# A minibinder on a strand and helix of a LamB/YcsF family protein

The starting design is a 64-residue minibinder that lays its first strand alongside a strand of its target, a bacterial LamB/YcsF family protein, and rests its first helix on the neighbouring helical surface.

Target sequence: LIGAHPSYPDRQGFGRRSMALTAQELSNCLHYQIAAIEGMAKVQGLTLEYVKPHGALYNDMMVDETLLTTVMQAVAGYPSALKLMILA

Starting binder: MILIFLTKKGIKIELFKRKKEKKKERKRLRKILEAILRVAKRMKKENGFSIDESAIKALAKLSQ

Co-folded model of the target and the binder:
Amino acid sequence: LIGAHPSYPDRQGFGRRSMALTAQELSNCLHYQIAAIEGMAKVQGLTLEYVKPHGALYNDMMVDETLLTTVMQAVAGYPSALKLMILA
Amino acid sequence: MILIFLTKKGIKIELFKRKKEKKKERKRLRKILEAILRVAKRMKKENGFSIDESAIKALAKLSQ
Repeated sequence: LIGAHPSYPDRQGFGRRSMALTAQELSNCLHYQIAAIEGMAKVQGLTLEYVKPHGALYNDMMVDETLLTTVMQAVAGYPSALKLMILA
Repeated sequence: MILIFLTKKGIKIELFKRKKEKKKERKRLRKILEAILRVAKRMKKENGFSIDESAIKALAKLSQ
């Protein structure tokens, strides 16, 4: 089962620091990260099946419904059908 | 674990039970699922998404 684990584009903190992004910026960042993994999966003949947000992004979306909305809309808007995975 | 199936027009939700479920984990899962459902209802109202009955069943399951 191949999945994408997108995070904030925080290179210095490896996605562990929150970033103040607009909804469009976050959506673009998510699509970029998902598409990169999907491309690599296709090179190996594999299908990307799920998205599991990682790091500070995951923590923030669990307490910020606006952020949760952006993430859900971004995944729903991605051209390939994907599952959004959330662990408690 | 909550698994949300998101398509351009539909939202399905599956809950995956672990072998051992703690009361604390169940309460946290319910709170998270409620937030997901509030967002999903807004997406239905604003963007025309459908919400599958699996979402209602998932919430009922955590409320037992």

Binder residues I2, I4 and L6 form backbone hydrogen bonds with target I86, L84 and L82, respectively. On the binder helix, I32, I36, V39 and M43 cover a largely hydrophobic patch that includes target M62, L68, M72 and I86, while R38 and R42 form salt bridges with target E65.

All structures and effects on binding here are computational judgements of the interface, not measurements. Each trial is compared with the reference, the best design up to that point.

## The paired strand and its surroundings

Trial 1 makes K8P in the loop after the binder strand, where the lysine only grazes target A76. Predicted affinity is about the same, and the edit is not kept. Proline finds no steady partner, and the backbone bond from binder L6 to target L82 drops out. Position 8 probably has little contact to lose in this design.

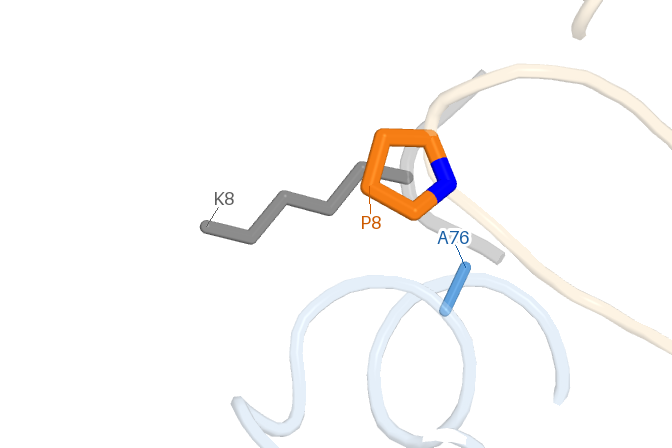
K8P beside target A76, with the old side chain in gray, the new one in orange and target residues in blue. The close-ups each come from a single predicted structure, whose polar contacts are dashed; the text follows the consensus of the predictions, so the two can differ.

Trial 2, L3D, replaces a leucine lying against target K83 and M85. Computed binding holds level, so the reference stays. The aspartate only brushes target K83, L84 and M85, with no salt bridge to the lysine. Side-chain packing at this position appears to contribute little.

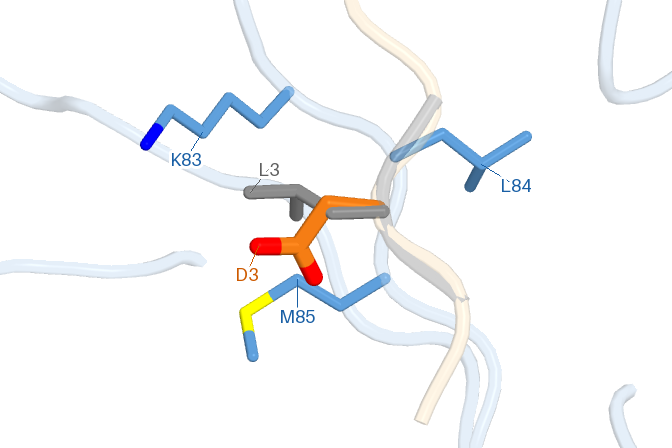
L3D with target K83, L84 and M85.

Trial 3 combines I2L in the strand with M43N in the helix. Binder I2 bonds through its backbone to target I86, and M43 rests on target M72 and Q73. Predicted affinity hardly moves, and neither edit is retained. Leucine preserves the backbone bond, which needs no particular side-chain group. Asparagine gives up the methionine's packing but hydrogen-bonds to target Q73, perhaps an even exchange.

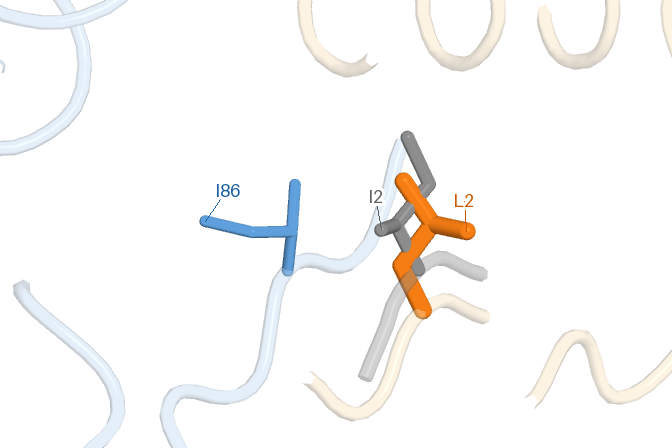
I2L next to target I86.

Trial 4 introduces F5H, at a strand position where phenylalanine leans on target K83. The edit is predicted to improve binding and joins the reference. Histidine makes only glancing contact with target L82 and K83, so the contacts do not explain the gain. A smaller, more polar ring may suit the surroundings of a lysine.

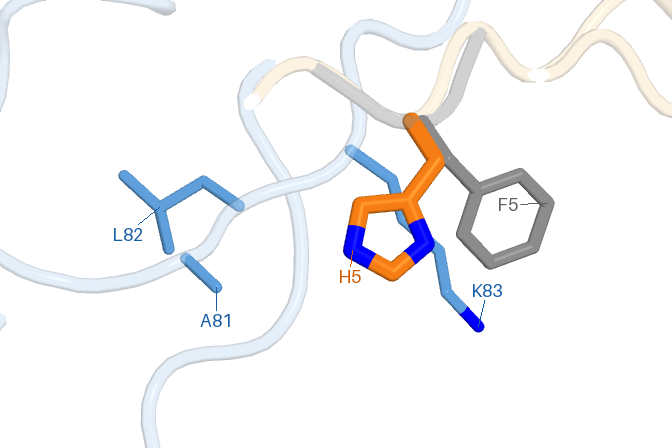
F5H with target A81, L82 and K83.

## The helix face and the adjacent strand

Trial 5 makes R38Q on the binder helix, where arginine both lies against target E65 and pairs with its charge. Predicted affinity is essentially unchanged, and arginine stays. Glutamine still touches target E65 but cannot form the salt bridge, suggesting that this charge pair is dispensable by itself.

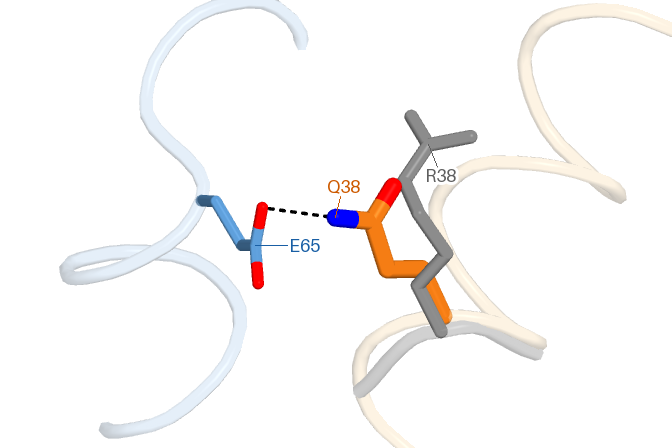
R38Q beside target E65.

Trial 6 pairs I36L with M43E. Binder I36 sits on target M72 and I86, and M43 on target M72 and Q73. Computed binding goes down sharply, and both edits are dropped. Leucine contacts target L68 and M72, and glutamate hydrogen-bonds to target Q73. Elsewhere, binder N47 loses its hydrogen bond to that glutamine, and binder L6 its backbone bond to target L82. A charge beside the hydrophobic patch may be costly, or leucine's different branching may shift the helix; the trial cannot separate the two.

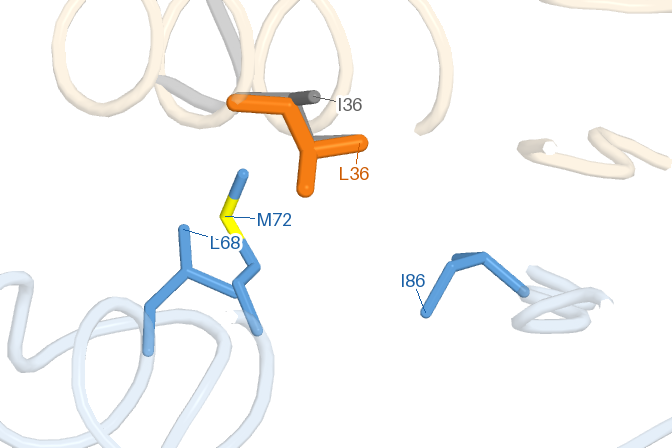
I36L among target L68, M72 and I86.

Trial 7 makes R38Y and R42L together. In the reference, binder R38 forms its salt bridge with target E65, while R42 only skims target T69. Predicted affinity is much lower, so the arginines remain. Tyrosine settles on target T69, and leucine scarcely reaches target Q73. Binder E34 now lies near the like charge of target E65, and binder R28 and L29 leave target A88. Since R38Q alone is tolerated, the cause may be the removal of both positive charges near a glutamate, or the bulk of the tyrosine.

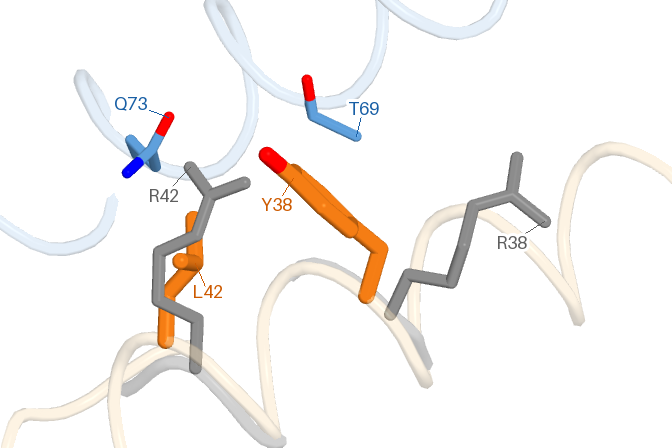
R38Y and R42L with target T69 and Q73, the old binder superimposed on the new pose.

Trial 8 returns to the strand with L3W, replacing the leucine over target K83 and M85. Computed binding is much the same, and the reference stands. Tryptophan keeps those partners and adds target Y50. With both a small acid and a large aromatic tolerated, side-chain identity seems to matter little here.

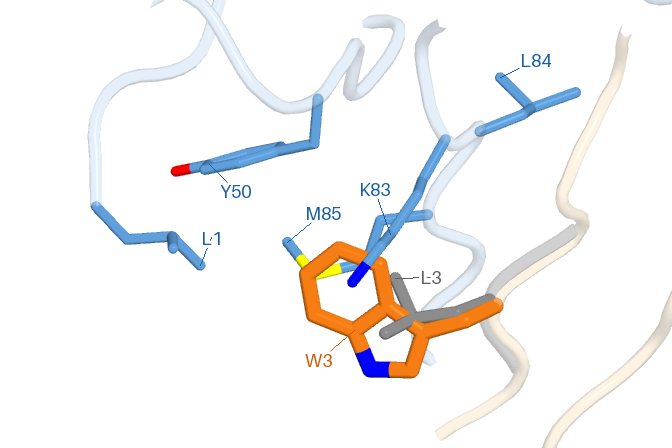
L3W with target L1, Y50, K83, L84 and M85.

Trial 9 brings A35M and V39I, a helical turn apart. Binder A35 touches target E65, and V39 lies on target L68, T69 and M72. Predicted affinity increases, and both edits enter the reference alongside F5H. Methionine spans target V63, E65 and L68, while isoleucine keeps the valine's partners and adds target E65. Farther away, binder K8 gains a backbone hydrogen bond to target A76 and contact with target G77. The larger hydrophobic side chains plausibly fill space between the helices and adjust the binder's seating, although neither edit can take the credit alone.

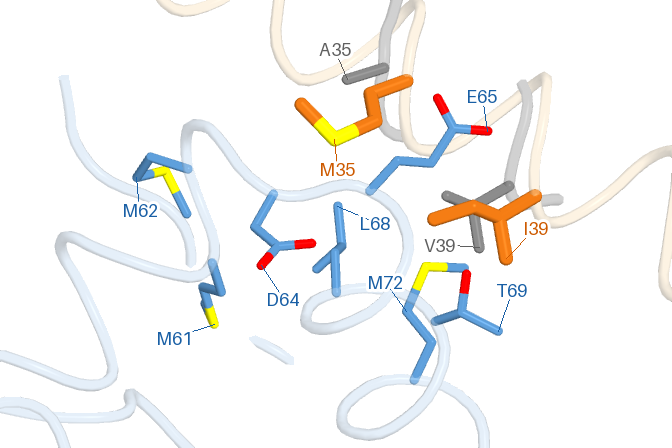
A35M and V39I with target M61, M62, D64, E65, L68, T69 and M72.

Trial 10 makes H5A in the strand, where the histidine now rests against target K83. The edit is predicted to impair binding severely and is discarded. Alanine only brushes target L82 and K83, and binder K8 loses its hold on target A76 and G77. Taken with F5H, this suggests that a modest polar ring fits better than either a phenyl ring or a methyl group.

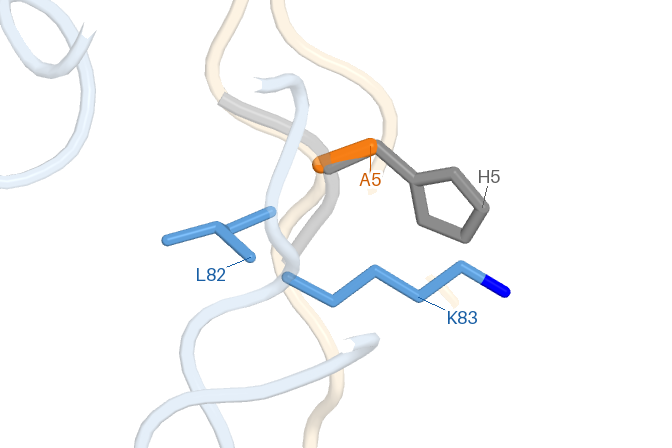
H5A beside target L82 and K83.

Trial 11 combines I32V and M35R on the helix. Binder I32 contacts target M62 and I86, and M35 covers target V63, E65 and L68. Predicted affinity decreases, and the pair is set aside. Valine retains only target M62, while arginine trades the methionine's packing for a hydrogen bond to that same residue's backbone. Lost nonpolar contact at either position could account for the decline.

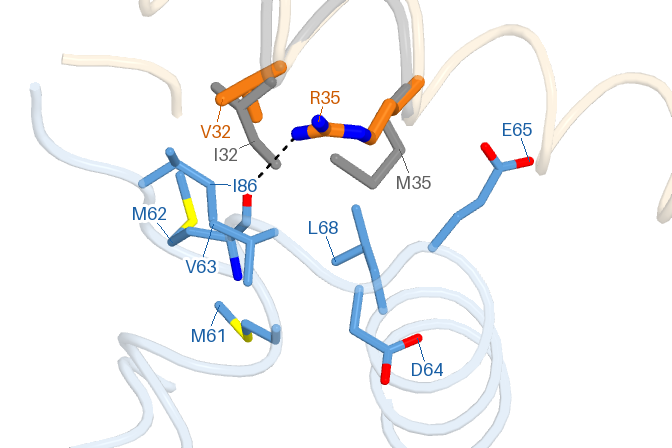
I32V and M35R with target residues including M62, V63, E65, L68 and I86.

Trial 12 is L29F, at a helix position that rests on target A88. Computed binding goes down, so leucine stays. Phenylalanine touches both target L87 and A88, and binder M43 gains contact with target Q73. These added contacts do not explain the result, though the rigid ring may fit awkwardly at the end of the target chain.

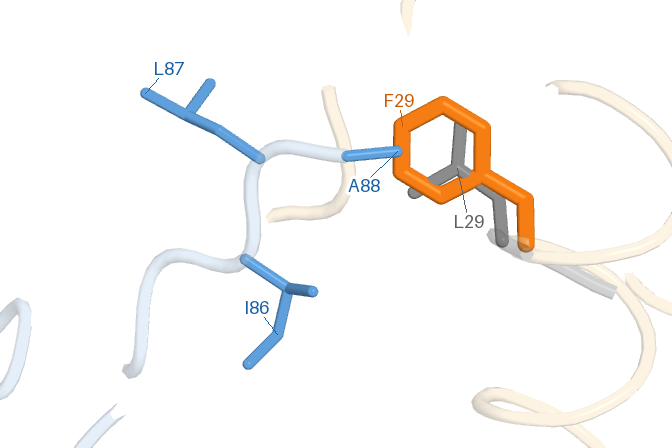
L29F with target I86, L87 and A88.

## Around target M72, A76 and G77

Trial 13 makes K8R in the loop, where lysine bonds through its backbone to target A76 and lies against target G77. Predicted affinity stays level, and the edit is not adopted. Arginine preserves both interactions and adds a hydrogen bond to the backbone of target G77. Either long, positive side chain appears to serve.

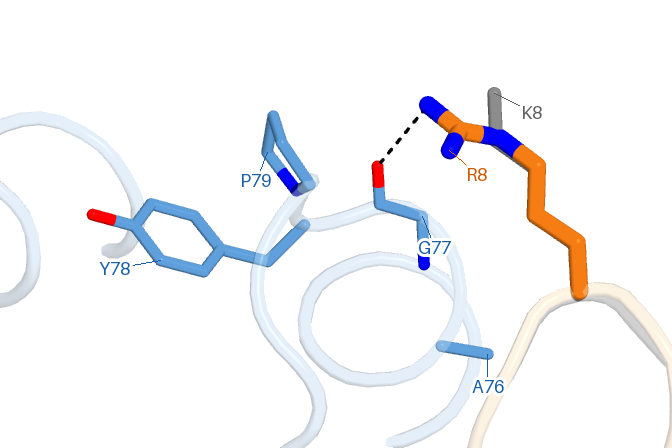
K8R with target A76, G77, Y78 and P79.

Trial 14, I36V, shortens a helix residue that now touches only target M72. Computed binding shows no real change, and isoleucine remains. Valine still reaches the same methionine, so a smaller side chain with the same branching seems sufficient.

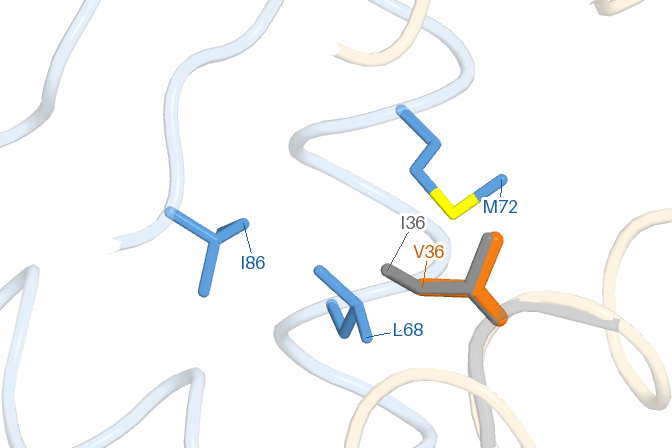
I36V among target L68, M72 and I86.

Trial 15 introduces L6Y. This strand leucine nestles among target M72, V75, A76 and L84 and bonds through its backbone to target L82. Predicted affinity decreases steeply, and the reference is unchanged. Tyrosine still touches target V75 and A76 and hydrogen-bonds to the backbone of target M72, but loses target L84 and the strand bond. Binder K8 also lets go of target A76 and G77. The pocket is probably too tight to take the longer, hydroxyl-bearing ring without displacing strand and loop.

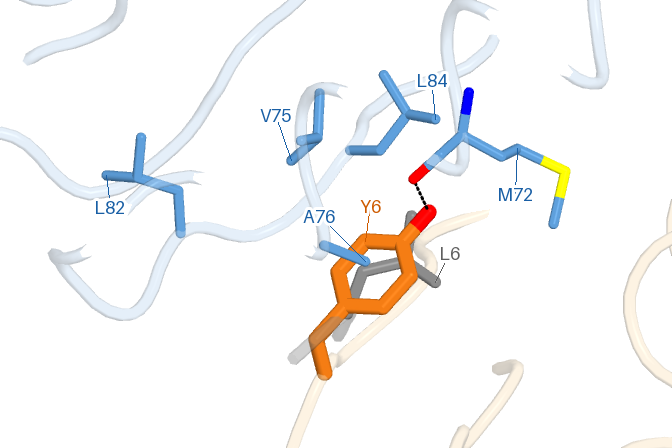
L6Y with target M72, V75, A76, L82 and L84.

Trial 16 makes K8R together with K31R. Binder K8 contacts target A76 and G77, whereas K31, on the helix, has no lasting partner on the target. Predicted affinity is about the same, and neither edit is carried forward. Binder R8 again keeps the loop contacts and adds its bond to target G77, while R31 remains unengaged. Both swaps conserve charge, which may be why they change so little.

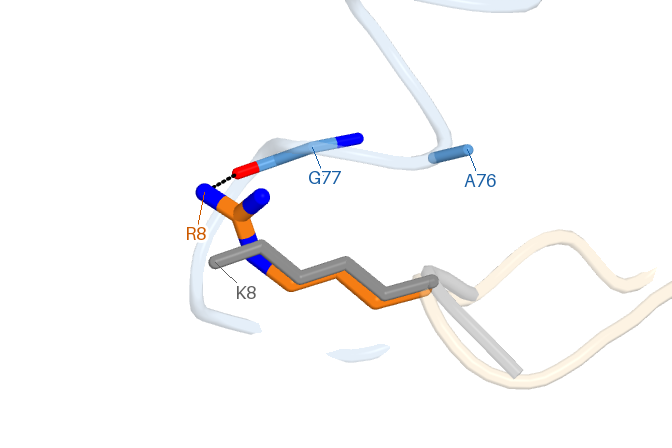
K8R beside target A76 and G77.

Trial 17 makes K8M, replacing the same loop lysine at target A76 and G77. Computed binding goes far down, and lysine is retained. Methionine holds no steady contact with the target. The end of a helix exposes backbone carbonyls that favor nearby positive charge, which could explain why lysine and arginine suit this site. The neutral K8P result comes from a design whose loop is not yet engaged, so the cost probably depends on that context.

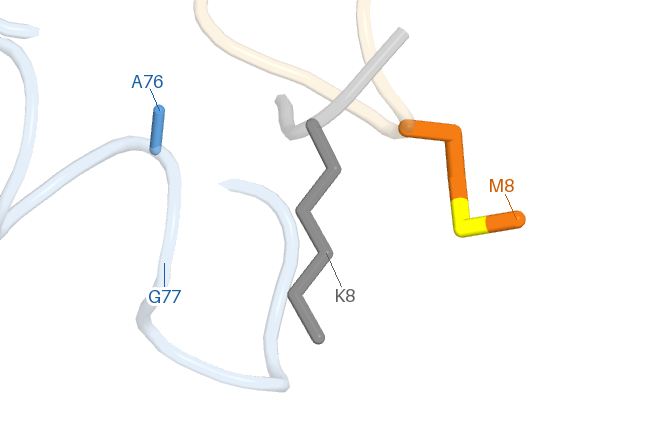
K8M beside target A76 and G77.

Trial 18 is T7S, at the end of the binder strand, where threonine lightly touches target A76 and A81. The edit is predicted to impair binding greatly and is not kept. Serine makes the same faint contacts, but binder K8 loses its backbone bond to target A76. Threonine's branched side chain favors an extended backbone, so it may help by positioning the loop.

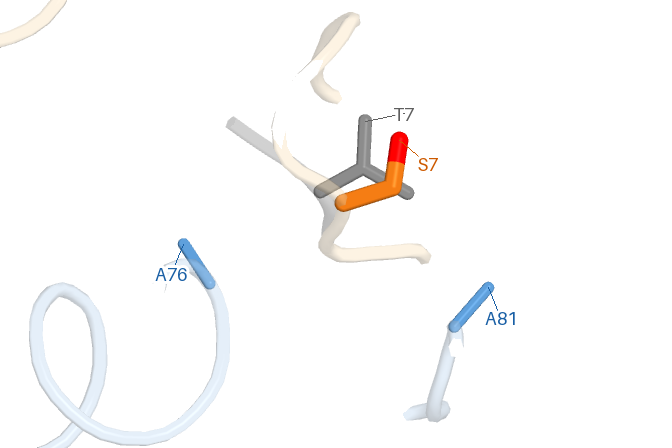
T7S with target A76 and A81.

## The whole interface

The best design is the one from trial 9, carrying F5H, A35M and V39I. Its predicted affinity is much higher than that of the starting design, and its interface is modelled with confidence.

Final binder: MILIHLTKKGIKIELFKRKKEKKKERKRLRKILEMILRIAKRMKKENGFSIDESAIKALAKLSQ

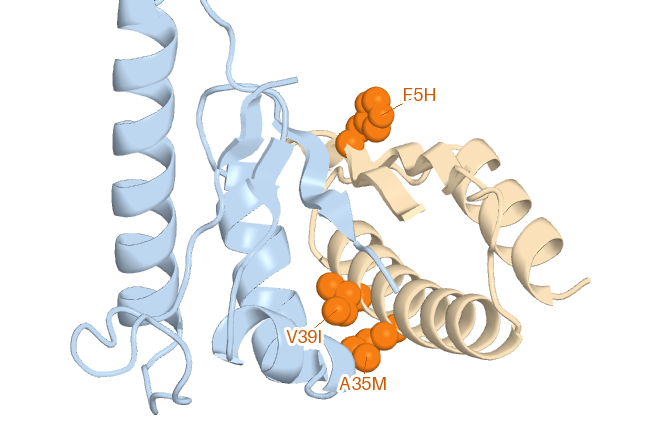
The final complex, with the target in pale blue, the binder in pale orange and side chains that differ from the start as orange spheres.

The predictions favor a binder strand that pairs through positions 2, 4 and 6 with target I86, L84 and L82, with leucine at 6 filling the adjacent pocket. Histidine is the preferred residue of those tried at 5. Threonine at 7 and lysine or arginine at 8 appear to hold the loop against target A76 and G77, whereas position 3 accepts very different side chains.

On the binder helix, the predictions favor leucine at 29 and a hydrophobic face of I32, M35, isoleucine or valine at 36, and I39, covering the target from M62 to M72. They also favor keeping some positive charge near target E65. That preference, like those at binder positions 32, 35 and 39, rests on paired edits.

The binder changes to avoid, by these predictions, are alanine at 5, tyrosine at 6, serine at 7, methionine at 8 and phenylalanine at 29, along with the pairs I36L with M43E, R38Y with R42L, and I32V with M35R.